Here is our target, a phage head-tail adaptor from Staphylococcaceae: MAYHFNSRIEIIKEVEGDDDFLPGGGGTVDKTIAKPWADVRTIKGSEYADLGTTVNEYPIRFIIRYREGIENAHFVKYGKRKYNIKSVTNDNGRNQTLTIFAISKFM

And here is the nanobody we started from: QVQLVESGGGLVQVGGSLRLSCVVSGSISGLGAMGWYRQAPGKRREMVADIFDDGSTEYAGSVKGRFTISRDNAKKTSYLQMNNVKPEDTGVYYCRLDGSGSYWGQGTQVTVSS

The two are predicted to dock like this:
């Protein structure tokens, strides 16, 4: 059960294109809001049914040190992929670690 | 209520140095990215520097090598050290915080005189 926080991940927020990042508005851009170290856990086949994912979705868990400001509307960038966050769980409720469950639809 | 207060702005000669500070006050239970942005008259606000919770930094190309961002998490403060300033560095400098929300300071004026 020991955690190994040895992988760098980026927490991404999409911001409006009419913001400081894009002139003229319209689209969205990604802004990195944090770069925590994570323990990256792959999802085994037996867990897919419990998670409600389909065979075309690539679920993953990121475990990081506790922090606030990470929401389901955010994304995780890891391994040249962008994962949609589906849940953020305060493990055991003691503000020690967060488990981020995320899904990518592309390999 | 979270507030960001910038200080350290003012007049500075071309080639001179200036240090800006941004203090975060109010109830916030985590600091994410802290940054500095600037806006010159008639231009859009642009990123100058970001510092992340792991200590890594990013800079706009126009300030790289001249400006340095740092942070002191115990004091909830970020700093922007501006060295070798140029006339194009003139503008209002805003600090930004990404934490449990996204916040802007009120801005501090930096004017580079020739």
């Amino acid at each position: 059960m020991a955690y190994h926080f040895n992988s760098r991940i980026e927490i991404i927020k999409e911001v409006e294109g009419d913001d400081d990042f894009l002139p003229g508005g319209g689209g969205t851009v990604d802004k990195t809001i944090a770069k925590p170290w994570a323990d990256v856990r792959t999802i085994k086949g037996s867990e897919y049914a419990d998670l409600g994912t389909t065979v075309n979705e690539y679920p993953i868990r990121f475990i990081i040190r506790y922090r606030e400001g990470i929401e389901n509307a955010h994304f995780v960038k890891y391994g040249k992929r962008k994962y949609n966050i589906k849940s953020v769980t305060n493990d055991n409720g003691r503000n020690q670690t967060l488990t981020i469950f995320a899904i990518s639809k592309f390999m | 209520q979270v507030q960001l207060v910038e200080s350290g702005g003012g007049l500075v000669q071309v080639g001179g140095s200036l240090r800006l500070s941004c203090v975060v006050s109010g109830s916030i239970s985590g600091l994410g990215a802290m940054g500095w942005y600037r806006q010159a008259p008639g231009k859009r606000r642009e990123m100058v520097a970001d510092i992340f919770d792991d200590g890594s930094t990013e800079y706009a190309g126009s300030v790289k090598g001249r400006f340095t961002i740092s942070r002191d998490n115990a004091k909830k403060t970020s700093y922007l050290q501006m060295n070798n300033v140029k006339p194009e560095d003139t503008g209002v400098y805003y600090c930004r915080l990404d934490g449990s929300g996204s916040y802007w300071g009120q801005g501090t004026q930096v004017t580079v005189s020739s």

The site lay across target strand residues R8, K13, V15 and K31 to A34, and loop residues D19 to P23, K35, R67 to E71 and H74. Numbering runs sequentially along each chain, without an antibody scheme. Every structure and binding effect you'll hear about was a computer's prediction, and none was measured.

Each mutant was built on the best design up to that point, which I'll call the working design. The swaps were always in the nanobody, and the residues they touched were the target's.

We began with D53N/D98Y, which removed an acid from CDR2 and another from CDR3. The starting nanobody had no reliable pose, so I can't say what either had touched. Modeling suggested that the binder lost affinity. The mutant couldn't be placed with confidence either, leaving no contacts to explain the loss.

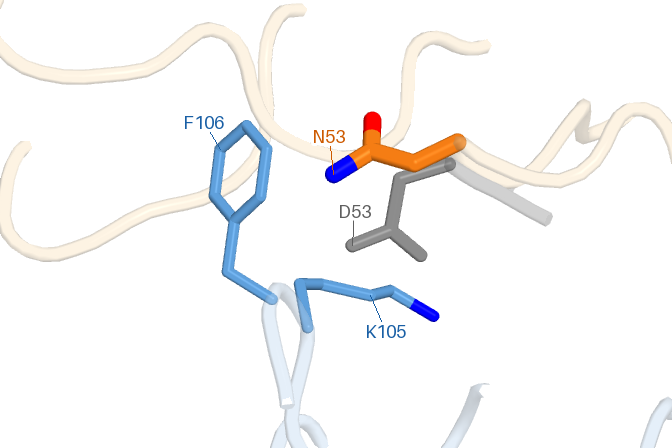
D53N near target K105 and F106, with the old binder laid onto the new pose; old side chains are gray, new ones orange and target residues blue. Dashes in these pictures mark polar contacts in a single prediction; the text follows the consensus of the predictions, so the two can differ.

D54N turned a neighboring CDR2 aspartate, also without known partners, into its amide. The change was predicted to hurt binding. The pose remained uncertain, so we can only guess that the negative charge had been useful.

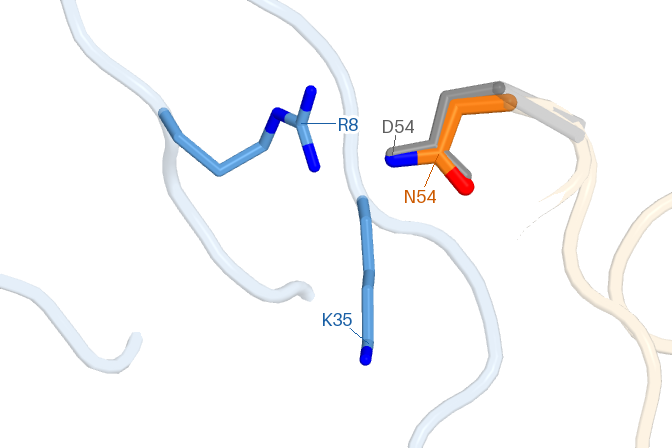
D54N, with target R8 and K35.

E58D/S100A/G101K shortened a CDR2 acid and altered two small CDR3 residues, again on the unplaced starting design. This variant was expected to gain affinity, and it became the working design. Now there was a credible pose. D58 formed a salt bridge with target K35, A100 grazed K13, G69 and E71, and K101 brushed K13. The salt bridge was the most obvious explanation, but no mutant separated the three swaps.

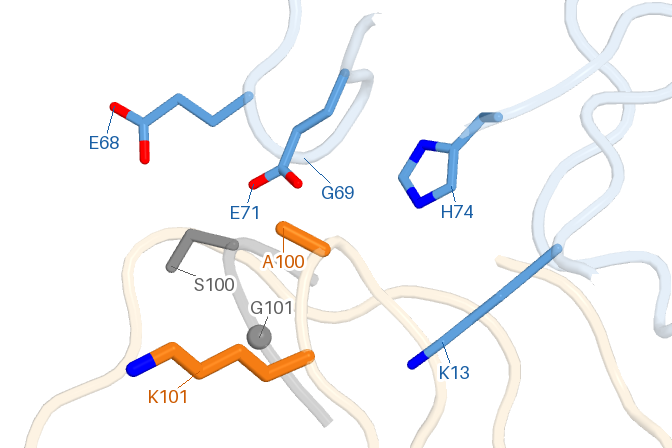
S100A and G101K, with target K13, E68, G69, E71 and H74.

Next came S29V/A33V/D53S. In CDR1, S29 had hydrogen-bonded to target E68, while A33 had rested against I33 and joined it backbone to backbone. D53 had a salt bridge with R67. Predicted binding deteriorated sharply, and the pose became unreliable. Losing the two polar side chains could have done it, as could crowding the backbone pairing with a branched valine.

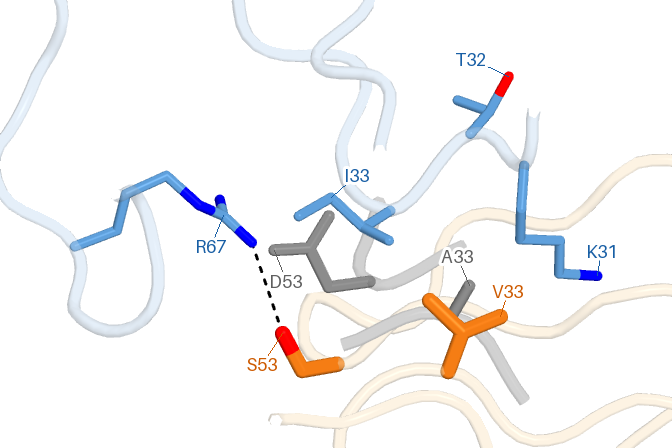
A33V and D53S, with target K31, T32, I33 and R67.

In D54E/T57A, both in CDR2, the aspartate had been paired with target R8, and the threonine had no consistent partner. The model gave a gain in affinity, and both swaps joined the working design. E54 kept the R8 salt bridge, lay against K35 and hydrogen-bonded to its backbone. The binder's G99 also gained a backbone hydrogen bond to target K13. A57 still had no steady contact, so the longer acid's reach was the likelier cause, though it wasn't tested alone.

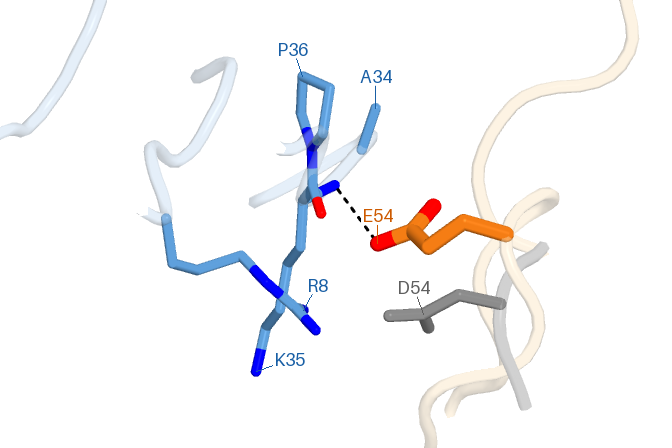
D54E, with target R8, A34, K35 and P36.

G30E/D98G/K101T involved a glycine that skimmed target E68, an aspartate that packed against K31 and formed a salt bridge with it, and a lysine at the edge of K13. Modeling suggested that the binder lost much of its affinity, and no trustworthy pose remained. The mutant had dropped the partner of a target lysine and added an acid near a target acid, and either could have been costly.

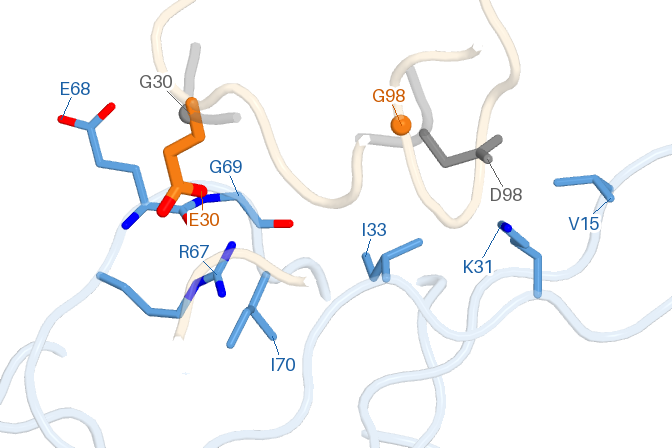
G30E and D98G, with the mutant laid onto the earlier design's pose, and target V15, K31, I33 and R67 to I70.

G32L replaced a CDR1 glycine that had made only glancing contact with target I33 and R67. The change was predicted to help binding greatly, and we carried it forward. L32 packed against target I33, A34, R67 and G69. CDR3 shifted too: G99 and A100 lost backbone hydrogen bonds to target K13, while the binder's R96 settled against K31, close to the like charges of both lysines. Since this was a single swap, the credit was its own. The leucine probably filled space that glycine had left empty, burying enough nonpolar surface to outweigh those costs.

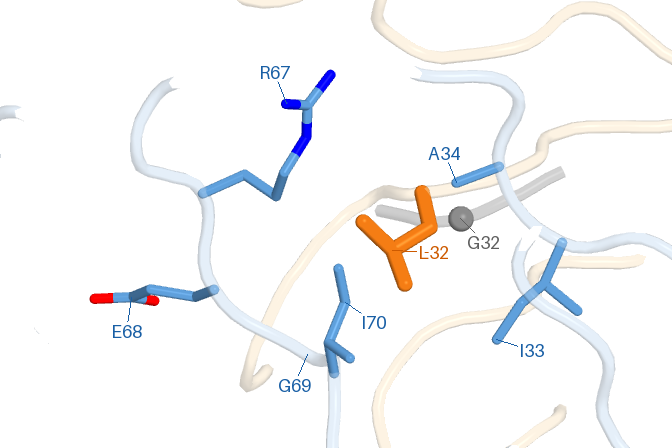
G32L, with target I33, A34 and R67 to I70.

S56T added a methyl group to a CDR2 serine on the fringe of target R8 and K35. This variant was expected to keep about the same affinity, so the working design stood. The threonine touched the same two residues just as lightly, which suggested that the methyl had little to do there.

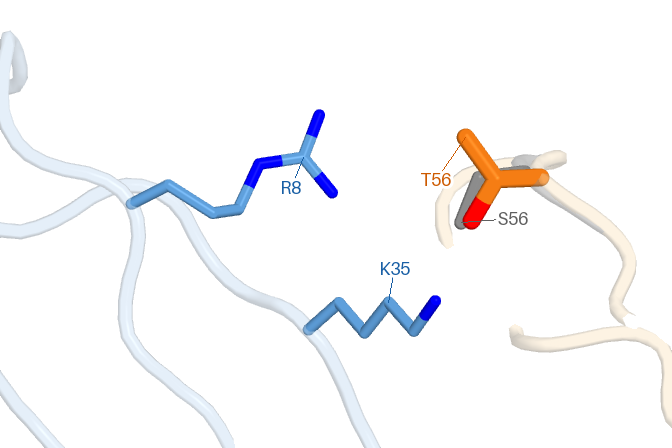
S56T, with target R8 and K35.

Then we had D50S/G99P. D50 had formed a salt bridge with target K31, and G99 had lightly touched I33, G69 and H74. Computed binding deteriorated a great deal. S50 reached K31 with only a hydrogen bond, and R96 no longer packed on that lysine. On target K13, P99 made a backbone hydrogen bond and D98 a salt bridge. Those additions apparently couldn't make up for a weaker hold on K31, a stiffer CDR3, or both.

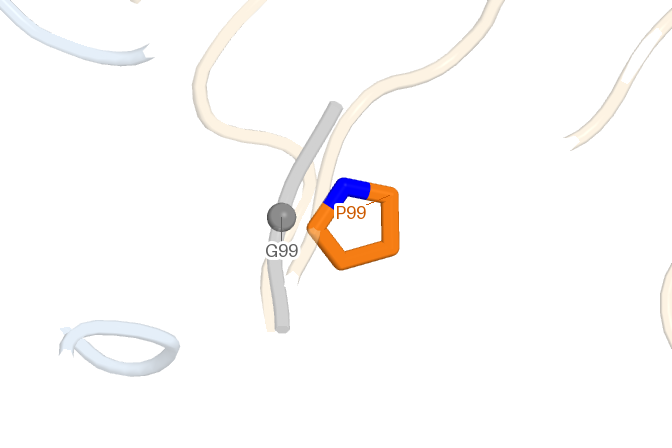
G99P, with no target residue near enough to be drawn.

E54D/A100D shortened the acid paired with target R8 and changed an alanine that lay against E71 and shared a backbone hydrogen bond with G69. The prediction was a loss in affinity. D54 held on to R8, and the binder's S56 gained a hydrogen bond to it. But D100 lost the G69 bond and hardly met E71. In CDR1, L32 came off target A34, and A33 lost its backbone bond to I33. Repulsion between D100 and E71 was plausible, although the shorter acid may have contributed.

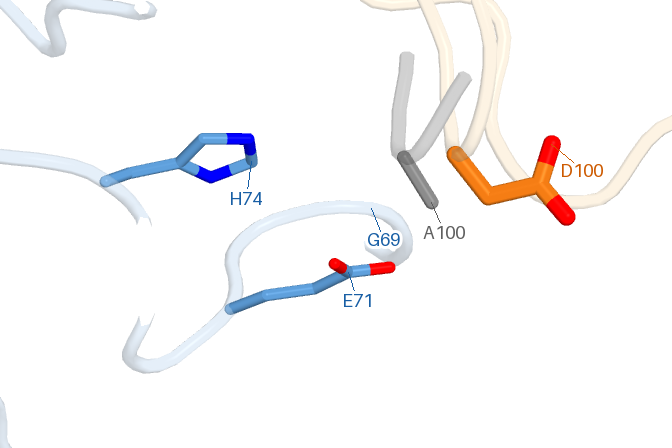
A100D, with target G69, E71 and H74.

D98N altered an aspartate that packed against target K31 and I33 and had a salt bridge with K31. Modeling suggested that the binder lost affinity. N98 still lay against K31, but the salt bridge and the I33 contact were gone, as was the packing of L32 on target A34 and of R96 on K31. New hydrogen bonds from the binder's S29, Y37 and G99 didn't compensate. Asparagine is nearly the same shape as aspartate, so the charge was probably what mattered. That also fitted the earlier mutants with tyrosine or glycine here.

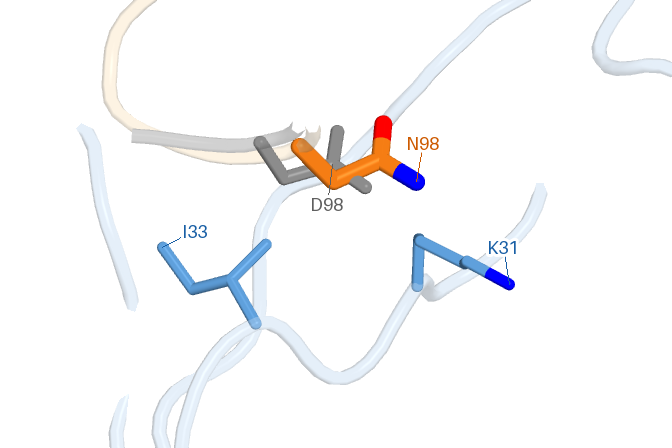
D98N, with target K31 and I33.

For R96M/A100V, recall that the arginine packed on target K31, close to the positive charges of K13 and K31. It also had a salt bridge with D19. The alanine met G69 and E71. The change was predicted to hurt binding. M96 kept the K31 packing but had no charge for D19. V100 packed against G69 and E71 without the backbone bond, and A33 lost its own to target I33, although D98 and G99 gained bonds to K13. Relieving the repulsion may have been worth less than the bonds given up, but we couldn't divide the blame between the swaps.

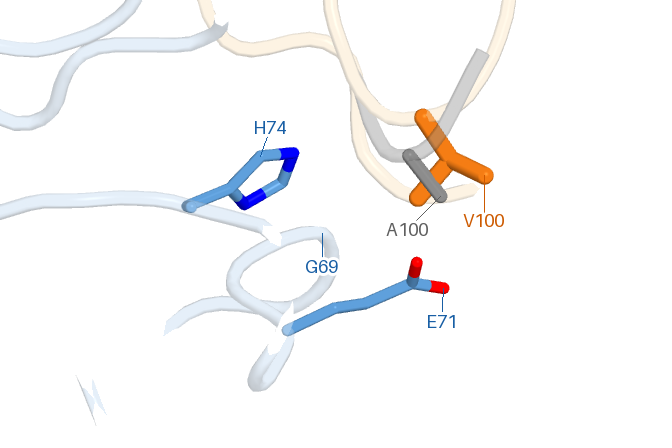
A100V, with target G69, E71 and H74.

S102L replaced a CDR3 serine that hydrogen-bonded to target K13. This variant was expected to lose affinity. The leucine merely brushed K13, and the binder's R96 drew away from both target lysines, giving up its packing on K31. A small hydroxyl seemed to suit this charged spot better than a bulky hydrocarbon.

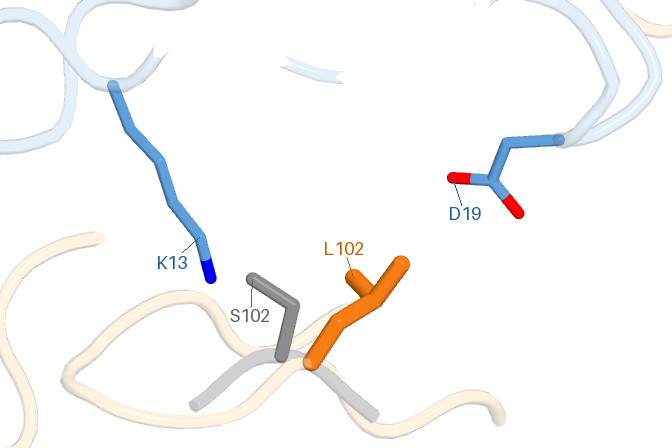
S102L, with target K13 and D19.

In G30I/E54M, the glycine had skimmed target E68 and G69, and the glutamate had its salt bridge with R8. Modeled binding deteriorated. I30 did pack against E68, but M54 left R8 and only grazed R67. The binder's L32, A33 and R96 each lost a contact as well. The missing salt bridge was a reasonable suspect, though the added bulk could also have displaced CDR1.

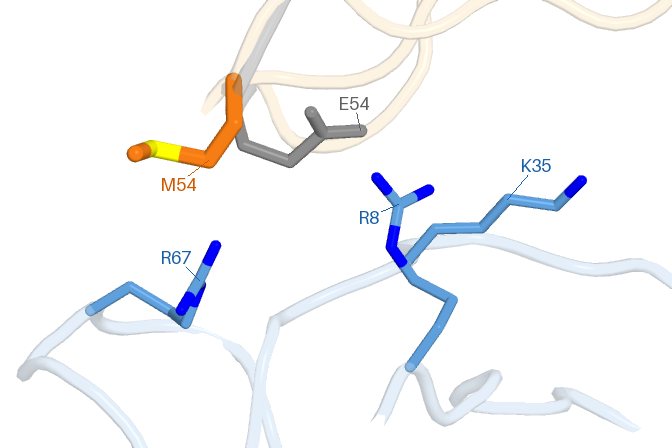
E54M, with target R8, K35 and R67.

D50E/E54Q/G99N changed the acids paired with target K31 and R8, along with the glycine bordering I33, G69 and H74. The model returned a loss in affinity. E50 kept its salt bridge, while Q54 packed on K35 and bonded to its backbone but no longer paired with R8. CDR3 leaned toward target K13, bonding to it through D98, N99 and K101, while L32 left A34 and R96 left K31. As with the proline mutant, extra bonds to K13 seemed a poor trade for what was lost.

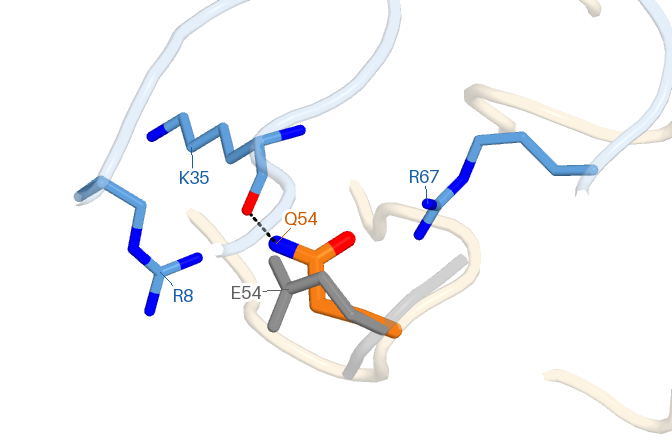
E54Q, with target R8, K35 and R67.

E54Y/D58W/S102Q involved the salt bridges to target R8 and K35 and the hydrogen bond to K13. Modeling suggested that the binder lost a great deal of affinity, and it could no longer be placed reliably. Putting large aromatics in place of two acids that faced basic residues was the likely trouble, but no single swap could be blamed.

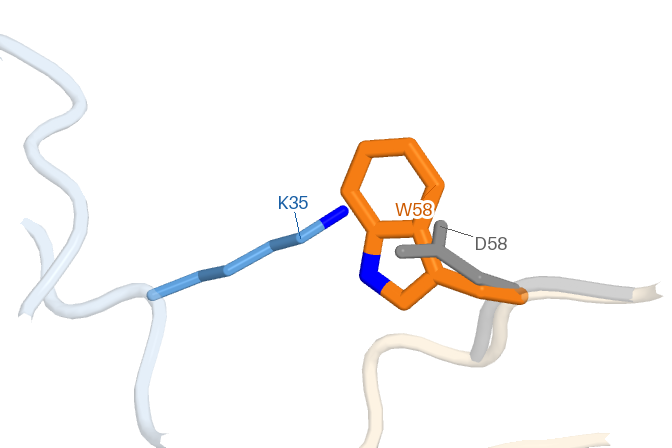
D58W, with the mutant laid onto the earlier design's pose, and target K35.

S29D changed a CDR1 serine that by now only skirted target E68 and G69. The change was predicted to be roughly neutral for binding, and it wasn't kept. D29 sat near the like charge of E68 at no evident cost, perhaps because water screened this edge of the interface.

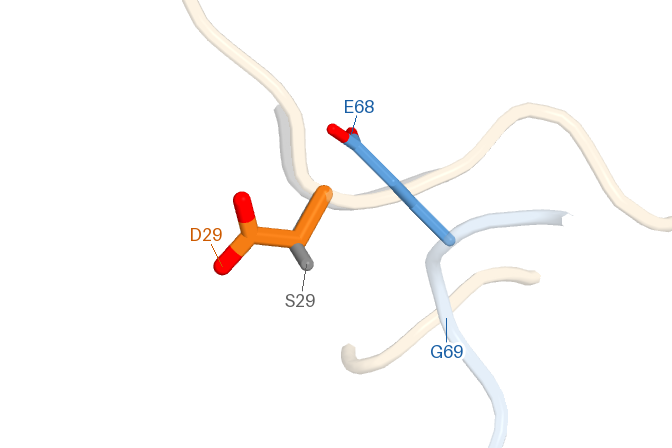
S29D, with target E68 and G69.

So the best design overall was the one we reached with G32L. It carried G32L/D54E/T57A/E58D/S100A/G101K, had a confidently modeled interface, and was predicted to bind far better than the starting nanobody.

Here is its sequence: QVQLVESGGGLVQVGGSLRLSCVVSGSISGLLAMGWYRQAPGKRREMVADIFDEGSADYAGSVKGRFTISRDNAKKTSYLQMNNVKPEDTGVYYCRLDGAKSYWGQGTQVTVSS

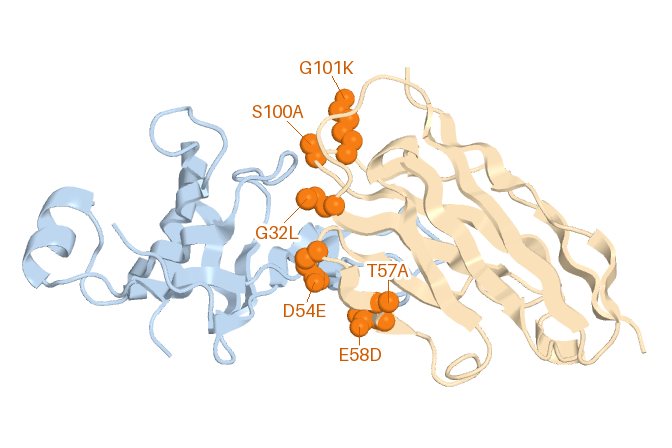
The whole final complex, with the target pale blue, the binder pale orange and the side chains that differ from the start as orange spheres.

What did this target want from a binder? The predictions favored a nonpolar center on the strand around target I33. There the binder's L32 filled space, A33 paired backbone to backbone, and F52 lay along T32 to K35. The framework added packing that was never varied, with Y37 on target K31, R45 and W104 on F21, and R44 on P23.

Around that center, they favored acids facing the target's basic residues: D50 and D98 for K31, D53 for R67, E54 for R8 and D58 for K35. The evidence was cleanest at 98, since the other acids were mostly changed alongside other swaps. In CDR3 they favored a small alanine at 100 beside target G69 and E71, a serine at 102 for K13 and, tentatively, R96 for D19. The binder's positions 29 and 56 tolerated the modest swaps tried.

The predictions argued against neutralizing those acids, putting a bulky hydrophobe at 102, or gaining bonds to target K13 at the expense of the hold on K31 and the central strand. With less certainty, they also argued against enlarging the binder's G30, A33, G99 or A100.